The starting design is a 118-residue nanobody (VHH) that sits against a mostly helical face of its target, a bacterial acylphosphatase. All structures and binding effects described here are computed rather than measured.

Target sequence: MIAYILTIYGKVQGVFYRDFVQENAKKLHITGWVKNETDGSVSAFVQGERGNLLALIDILETGPSHADVTRIEKTALLPEESLKEFTIK

Starting nanobody: QVQLVETGGGLVQPGGSLKLSCAASGSIGHIVIVGWYRQAPGKQRELVATMTRDGDTSSEDSVKGRFTISRDNAKNTVYLQMNSLKPEDTAVYYCNAIVVRGKYYDYWGQGTQVTVSS

The two are predicted to dock like this:
Amino acid sequence: MIAYILTIYGKVQGVFYRDFVQENAKKLHITGWVKNETDGSVSAFVQGERGNLLALIDILETGPSHADVTRIEKTALLPEESLKEFTIK
Amino acid sequence: QVQLVETGGGLVQPGGSLKLSCAASGSIGHIVIVGWYRQAPGKQRELVATMTRDGDTSSEDSVKGRFTISRDNAKNTVYLQMNSLKPEDTAVYYCNAIVVRGKYYDYWGQGTQVTVSS
């Protein structure tokens, strides 16, 4: 199990991006959270099996049809074992 | 446009084996991940096993050691070998492929029934 904090830039708010993240995270047994930031970015904490987590990041770079993701910054950190779900904040 | 078709389901006794196939038709772009999911009556659809583009696999703990996901890229086909089947494995099994070709595509098959009963 590995974990990242992601900061997702682009046209990513108001386009169902957080729902898209949650849907795909749940499909891949990834736990954590996603939230809108006041600067217009989206941040997420994601943790799970390495292969599935890297696949999730690929999916998030594309985003849903109305989003325009320009970059994702990621920082590795330790998993948070208390997080058992994937929530939208 | 990709169309996914599952085959290989059926009725089997506990302890038995089945091999499911998921054949893709049409133009397949860049597959990010493929997987098998299942849905038992009255339950939510759940992940069973996945395989990434690079061949990394993951499976749910309840099937680990019994189910193996594999693929044949030349045939555009993904398999799920299911051994030591239990009544709890009874469900409709779906294959899923996530493809990225400038856009996100989430393809699902129609499902194949697996019933484990004596």

Numbering runs sequentially along each chain, without an antibody scheme. From the binder's CDR1, Val32 and Ile33 rest on target Ala55, and Ile33 also meets target Leu28. In CDR2, Thr50 hydrogen-bonds to target Asn52 and Thr52 lies against target Gly51. In CDR3, Ile98 and Val100 contact target Ile59 and Thr62, respectively, while Tyr104 spans target Phe20, Asn24 and Ile59 and hydrogen-bonds to Asn24.

Target Lys27 forms a hydrogen bond with binder Asn96 and a salt bridge with binder Asp106, which also lies near the like-charged target Glu23. The nanobody's framework adds Tyr37 and Trp108 around that lysine, and Leu47 and Glu60 beside target His29.

## Positions 33, 53 and 104

If p.Ile33Tyr, p.Arg53Asn and p.Tyr104Gly are applied to the starting design, predicted binding falls sharply. The variant has no reliable pose, so only the old contacts can be interpreted. Glycine removes the ring that covers target Phe20, Asn24 and Ile59, and tyrosine may crowd target Leu28 and Ala55. Binder Arg53 only grazes target Asp58. The effects cannot be separated, and the starting design remains the parent, the best design so far and the basis of the next variant.

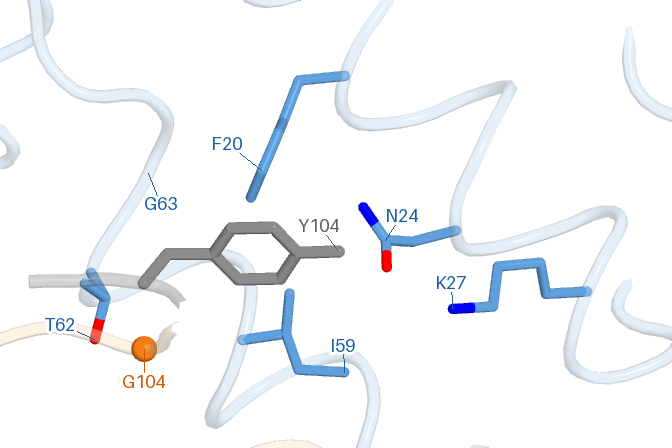
Mutation p.Tyr104Gly is overlaid on the parent's pose near target Phe20, Asn24 and Ile59, with the old side chain gray, the new residue orange and the target blue. Only one of the repeated predictions is pictured each time, with dashes for its possible hydrogen bonds; the description keeps to bonds found in a majority of the models.

## Positions 33, 96 and 106

For binding to the target, the combination of p.Ile33Leu, p.Asn96Phe and p.Asp106Val is predicted to be very harmful. No dependable complex emerges. Hydrophobic side chains replace the hydrogen-bond and salt-bridge partners of target Lys27, which may leave its charge poorly compensated. Leucine's different branching beside target Leu28 and Ala55 could also contribute. The parent is retained.

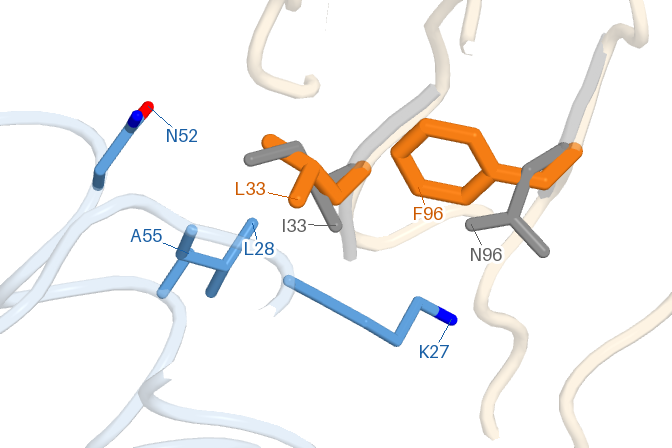
Mutations p.Ile33Leu and p.Asn96Phe are overlaid on the parent's pose beside target Lys27, Leu28 and Ala55.

## Position 56

Binding is evaluated for p.Asp56Thr, which is predicted to help. The CDR2 aspartate hardly reaches target Gly51, whereas threonine settles against it. A neutral, compact side chain plausibly suits the backbone exposed at a glycine better than a carboxylate does. Elsewhere, binder Val32 gains contact with target Ile59 and binder Thr52 with target Ala55, while framework Tyr37 and Leu47 lose their packing against target Lys27 and His29, respectively. This variant becomes the parent.

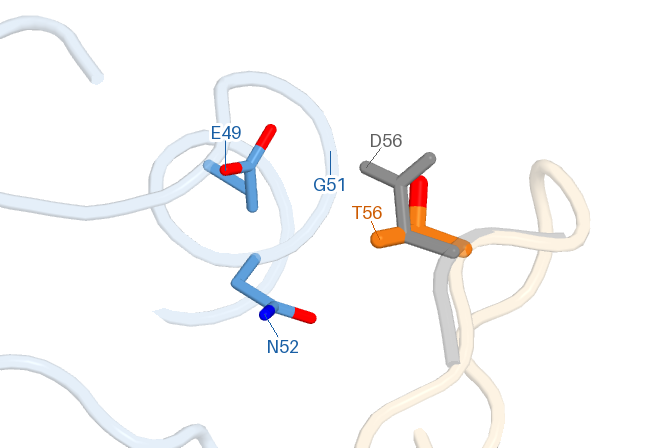
Mutation p.Asp56Thr is shown near target Glu49, Gly51 and Asn52, with the previous binder overlaid on the new pose.

## Position 58

With p.Ser58Tyr, modelled binding weakens. Both side chains at this CDR2 position contact target His29, but only serine hydrogen-bonds to target Asn52. Binder Thr52 also loses its contacts with target Asn52 and Ala55, and binder Thr56 leaves target Gly51, suggesting that the larger ring displaces the loop. Serine is kept.

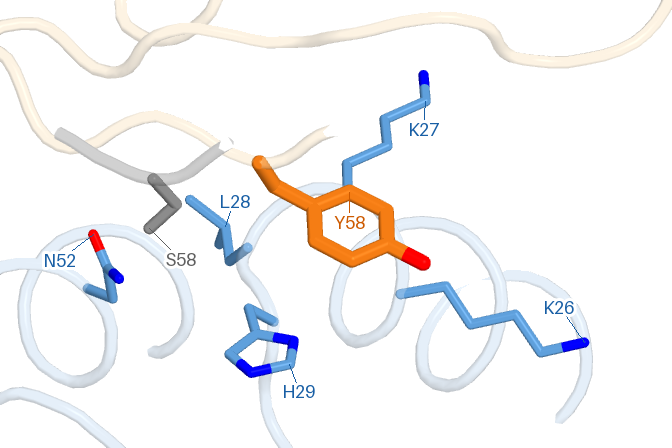
Mutation p.Ser58Tyr is shown with target Lys27, His29 and Asn52.

## Position 104

The binder with p.Tyr104Leu is expected to bind far less avidly than the parent. In the parent, this CDR3 tyrosine covers target Phe20, Asn24 and Ile59 and hydrogen-bonds to target Asn24 and Lys27. The leucine variant cannot be placed with confidence. Hydrophobicity alone therefore seems insufficient, and the site probably needs the flat ring, the hydroxyl or both. Tyrosine stays.

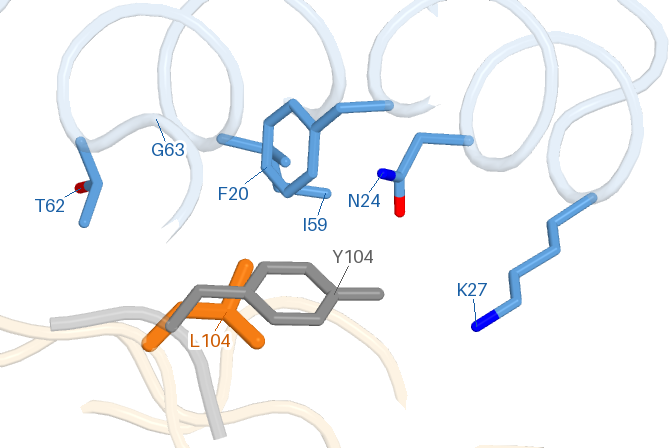
Mutation p.Tyr104Leu is shown among target Phe20, Asn24, Lys27 and Ile59.

## Position 100

If p.Val100Leu is applied to the binder, predicted binding goes up. Leucine preserves this CDR3 position's contacts with target Ile59 and Thr62 and extends to target Asp58. Its extra carbon appears to cover more of the helix, outweighing the packing lost between binder Ile98 and target Ile59. The mutation is carried forward.

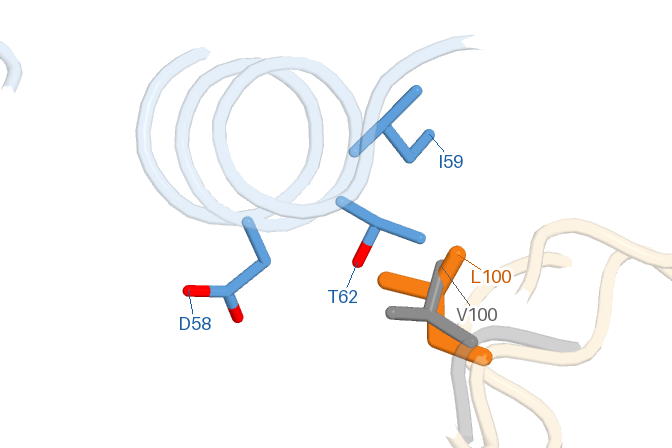
Mutation p.Val100Leu is shown against target Asp58, Ile59 and Thr62.

## Positions 28, 30 and 98

For binding to the target, p.Ile28Thr, p.His30Gly and p.Ile98Val are together predicted to be beneficial. Neither CDR1 position, 28 or 30, makes lasting target contact before or after. In CDR3, valine fits against target Lys27 and Ile59, which isoleucine only brushes in the parent. Target Lys27 gains hydrogen bonds from binder Tyr37 and Asn96 and loses its bond to binder Tyr104. The smaller valine may let the lysine settle differently, although an indirect CDR1 effect is also possible. All three mutations enter the parent.

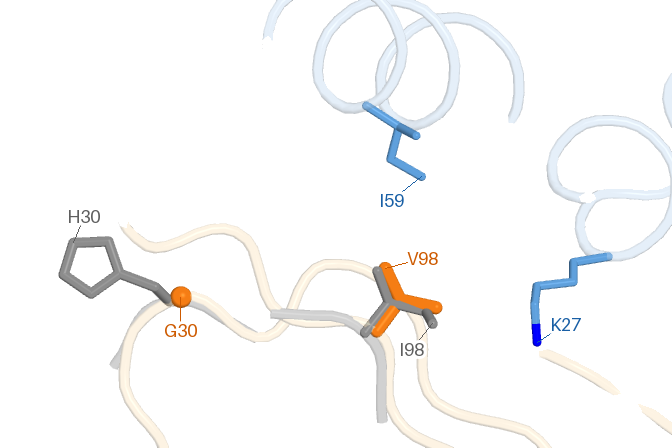
Mutations p.Ile98Val and p.His30Gly are shown with target Lys27 and Ile59.

## Position 52

Binding is evaluated for p.Thr52Asp, which is predicted to hurt severely. The parent's CDR2 threonine sits against target Asn52 and Ala55, and the variant has no trustworthy pose. A likely cause is the cost of burying a carboxylate against uncharged residues. Threonine is retained.

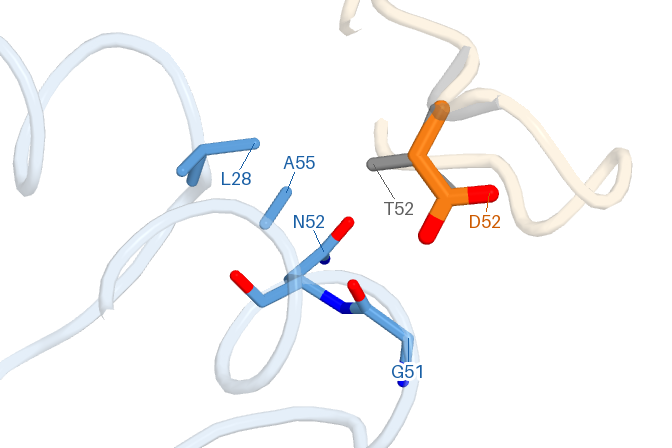
Mutation p.Thr52Asp is overlaid on the parent's pose near target Gly51, Asn52 and Ala55.

## Positions 54, 103 and 104

With p.Asp54Tyr, p.Lys103Tyr and p.Tyr104Asn, computed binding weakens greatly. Formerly marginal positions gain contacts: binder Tyr54 meets target Leu54, Ala55 and Asp58, hydrogen-bonding to the last, and binder Tyr103 meets target Ser65. Binder Asn104 still touches target Phe20 but trades its other interactions for hydrogen bonds to the backbone of target Ile59 and Gly63. Meanwhile, binder Tyr37, Thr50 and Asn96 all lose their hydrogen bonds to target Lys27. New peripheral contacts apparently cannot offset these central losses, and the parent stands.

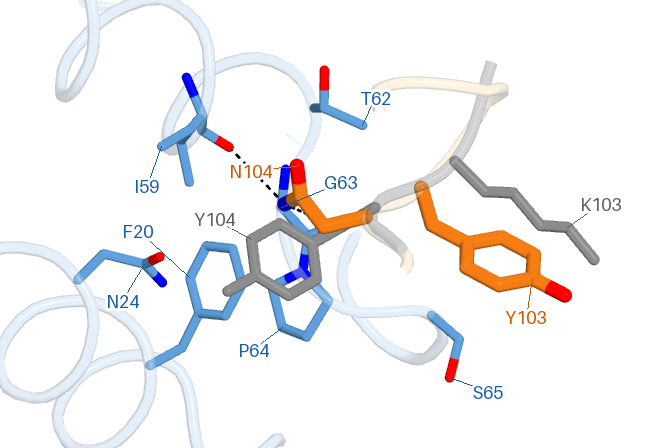
Mutations p.Tyr104Asn and p.Lys103Tyr are shown with target Phe20, Ile59, Gly63 and Ser65.

## Positions 52, 53 and 103

The binder with p.Thr52Asn, p.Arg53Asn and p.Lys103Ser is expected to bind less avidly than the parent. At binder position 52, packing against target Asn52 and Ala55 gives way to hydrogen bonds with target Asn52 and the Gly51 backbone. Binder Thr56 shifts from target Gly51 to Asn52, and binder Val98 loses target Ile59. Binder positions 53 and 103 make little or no contact either way. Lost packing may explain the decline, but no mutation is isolated and none is kept.

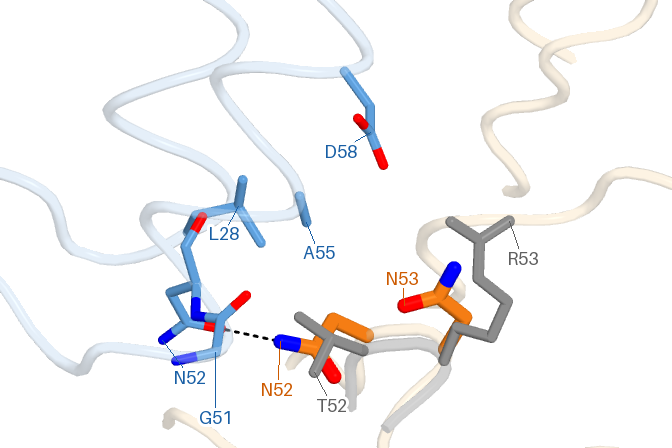
Mutations p.Thr52Asn and p.Arg53Asn are shown near target Gly51, Asn52, Ala55 and Asp58.

## Position 103

If p.Lys103Arg is applied to the binder, predicted binding stays about level. The CDR3 lysine skims target Thr62, and arginine skims target Thr62 and Ser65. Preserving the charge at such a lightly engaged position plausibly changes little. The parent keeps lysine.

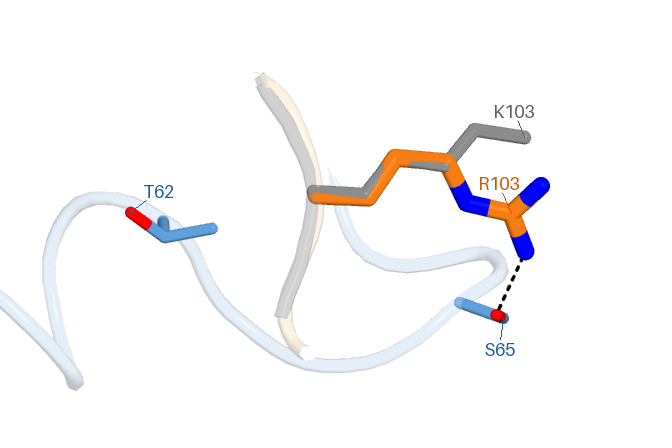
Mutation p.Lys103Arg is shown beside target Thr62 and Ser65.

## Positions 59, 100 and 106

For binding to the target, the set p.Ser59Thr, p.Leu100Arg and p.Asp106Val is predicted to be highly detrimental. Its placement is uncertain. Arginine brings charge to where leucine covers target Asp58, Ile59 and Thr62, and valine cannot form the salt bridge to target Lys27. Either seems a likelier cause than the change at binder Ser59, which scarcely meets target His29. The parent is unchanged.

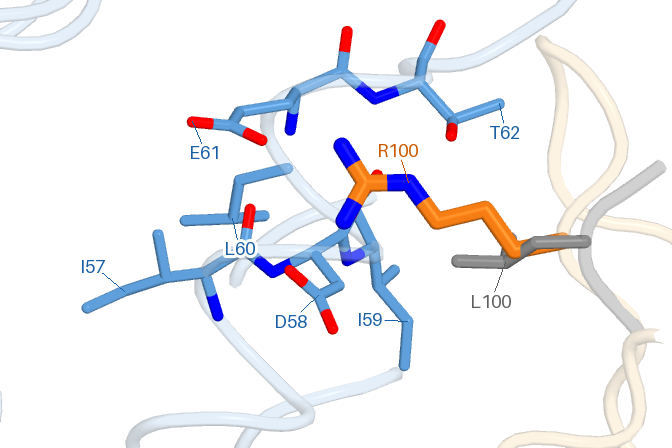
Mutation p.Leu100Arg is overlaid on the parent's pose against target Asp58, Ile59 and Thr62.

## Positions 56, 102 and 104

Binding is evaluated for p.Thr56Val, p.Gly102Lys and p.Tyr104Trp, which together are predicted to hurt greatly. No reliable pose results. Tryptophan is bulkier than tyrosine and lacks its hydroxyl for bonding to target Asn24. Lysine may restrict the CDR3 backbone near target Thr62, and valine removes a hydroxyl beside target Gly51. Any of these could contribute, and all are discarded.

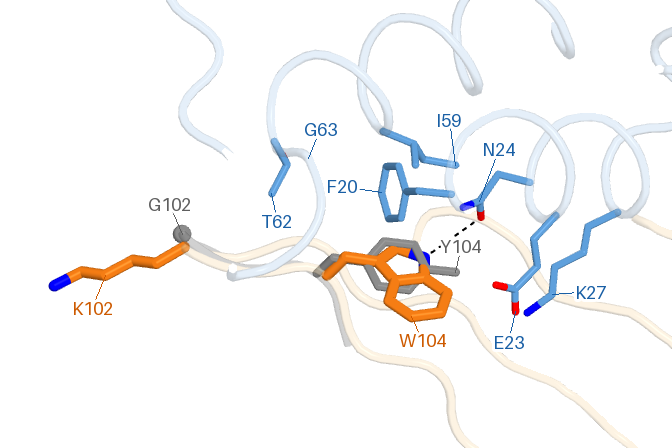
Mutations p.Tyr104Trp and p.Gly102Lys are shown with target Phe20, Asn24, Ile59 and Thr62.

## Position 54

With p.Asp54Gly, modelled binding holds roughly steady. The CDR2 aspartate makes only glancing contact with target Gly51, and glycine makes none that persists, so this side chain appears dispensable. The mutation is not carried forward.

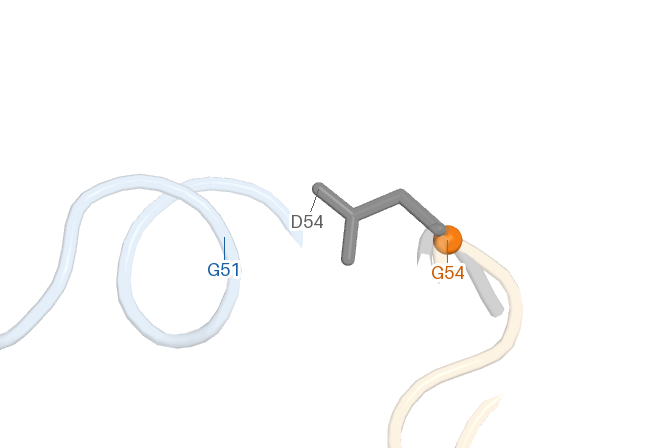
Mutation p.Asp54Gly is shown near target Gly51.

## Position 100 revisited

The binder with p.Leu100Phe is expected to bind far less avidly than the parent. Leucine lies across target Asp58, Ile59 and Thr62, whereas phenylalanine yields no convincing complex. Since leucine also outperforms valine, the site seems to reward aliphatic reach without accommodating a rigid ring. Leucine stays.

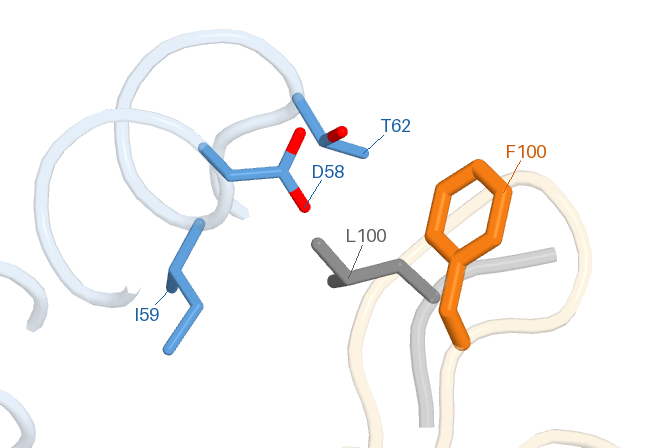
Mutation p.Leu100Phe is shown against target Asp58, Ile59 and Thr62.

## Positions 52, 56 and 104

If p.Thr52Ile, p.Thr56Leu and p.Tyr104Lys are applied to the binder, predicted binding drops steeply. The new contacts cannot be assigned reliably. Larger hydrophobic residues replace the threonines that fit against target Gly51, Asn52 and Ala55, and a flexible cation replaces the ring beside target Phe20 and Ile59. Losing tyrosine might suffice, as with p.Tyr104Leu, but CDR2 crowding could add to it. The parent is retained.

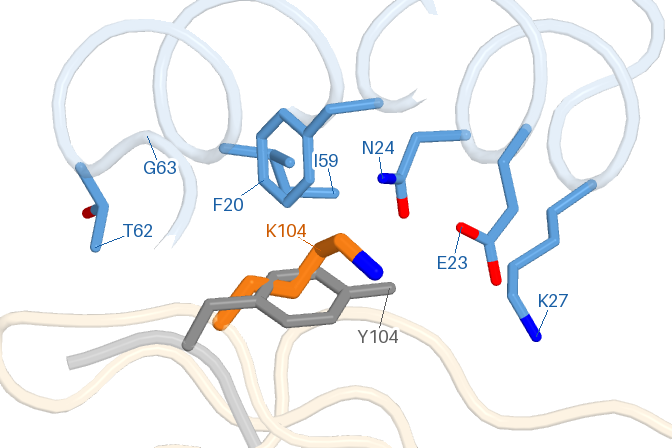
Mutation p.Tyr104Lys is overlaid on the parent's pose near target Phe20, Asn24 and Ile59.

## Positions 54, 56 and 103

For binding to the target, the combination of p.Asp54Gly, p.Thr56Ile and p.Lys103Gly is predicted to be very harmful. Isoleucine only brushes target Gly51 and Asn52, where threonine rests firmly on Gly51. Binder Tyr37 loses its hydrogen bond to target Lys27, and binder Thr52 and Val98 lose target Ala55 and Ile59, respectively. Because p.Asp54Gly alone is about neutral, a poor fit at binder position 56 or added loop flexibility from the glycines in combination is a plausible cause. None is kept.

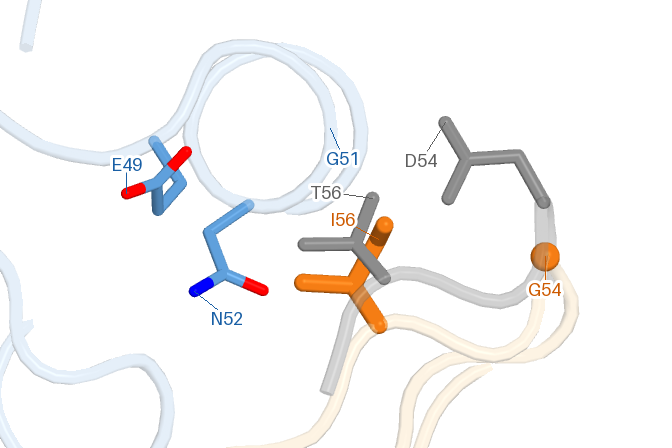
Mutations p.Thr56Ile and p.Asp54Gly are shown near target Glu49, Gly51 and Asn52.

## Positions 96, 98 and 100

Binding is evaluated for p.Asn96Leu, p.Val98Trp and p.Leu100Phe, which together are predicted to hurt severely. The variant has no well-defined pose. Leucine cannot hydrogen-bond to target Lys27, tryptophan probably overfills the space by target Lys27 and Ile59, and p.Leu100Phe is already strongly unfavorable alone. The parent stands.

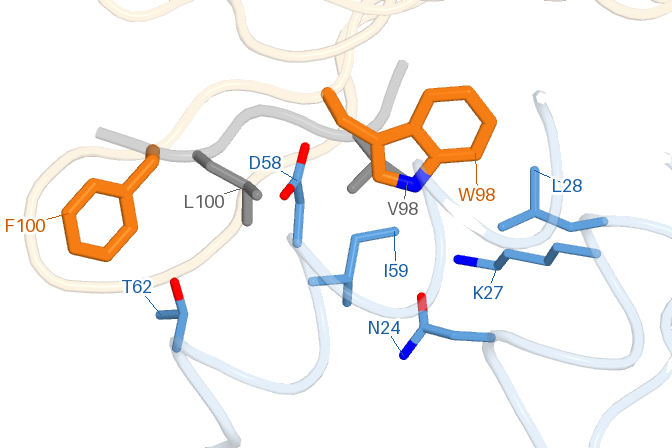
Mutations p.Val98Trp and p.Leu100Phe are shown with target Lys27, Asp58, Ile59 and Thr62.

## The resulting design and the target's preferences

The best design carries p.Ile28Thr, p.His30Gly, p.Asp56Thr, p.Ile98Val and p.Val100Leu. It is predicted to bind far better than the starting design, and its interface is modelled with confidence.

Final nanobody: QVQLVETGGGLVQPGGSLKLSCAASGSTGGIVIVGWYRQAPGKQRELVATMTRDGTTSSEDSVKGRFTISRDNAKNTVYLQMNSLKPEDTAVYYCNAVVLRGKYYDYWGQGTQVTVSS

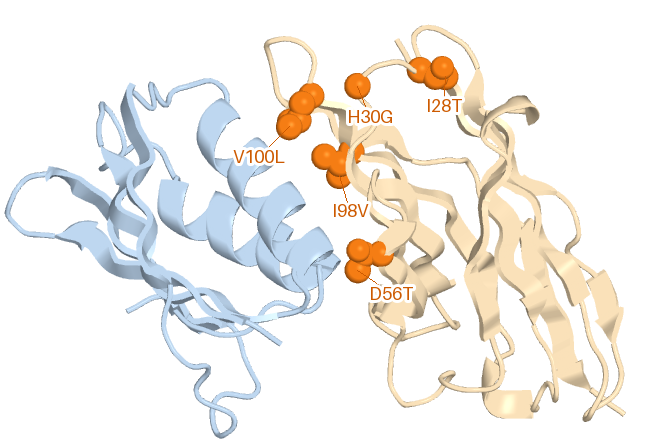
The whole final complex is shown with the target pale blue, the binder pale orange and the side chains that differ from the start as orange spheres.

The predictions favor a binder that surrounds target Lys27 with polar partners: hydrogen bonds from Tyr37 and Asn96, a bond from Thr50 to its backbone, and a salt bridge from Asp106. Variants with hydrophobic residues at binder position 96 or 106 fare very poorly, although all carry other mutations.

Around target Ile59, they favor modest aliphatic side chains, namely binder Val32, Ile33, Val98 and Leu100. The evidence is clearest at position 100, where leucine surpasses both valine and phenylalanine. Binder Tyr104 supplies a ring against target Phe20 and a hydrogen bond to target Asn24, and every variant replacing it is predicted to bind far worse.

Along target His29, Gly51, Asn52 and Ala55, the preference is for small, neutral hydroxyl residues: binder Thr52, Thr56 and Ser58. Peripheral binder positions 54 and 103 tolerate the single substitutions tried without benefiting from them. The predictions argue against aspartate at binder position 52 or 56, aromatic bulk at 58 or 100, and extra contacts at the rim gained at the expense of those around target Lys27 and Ile59.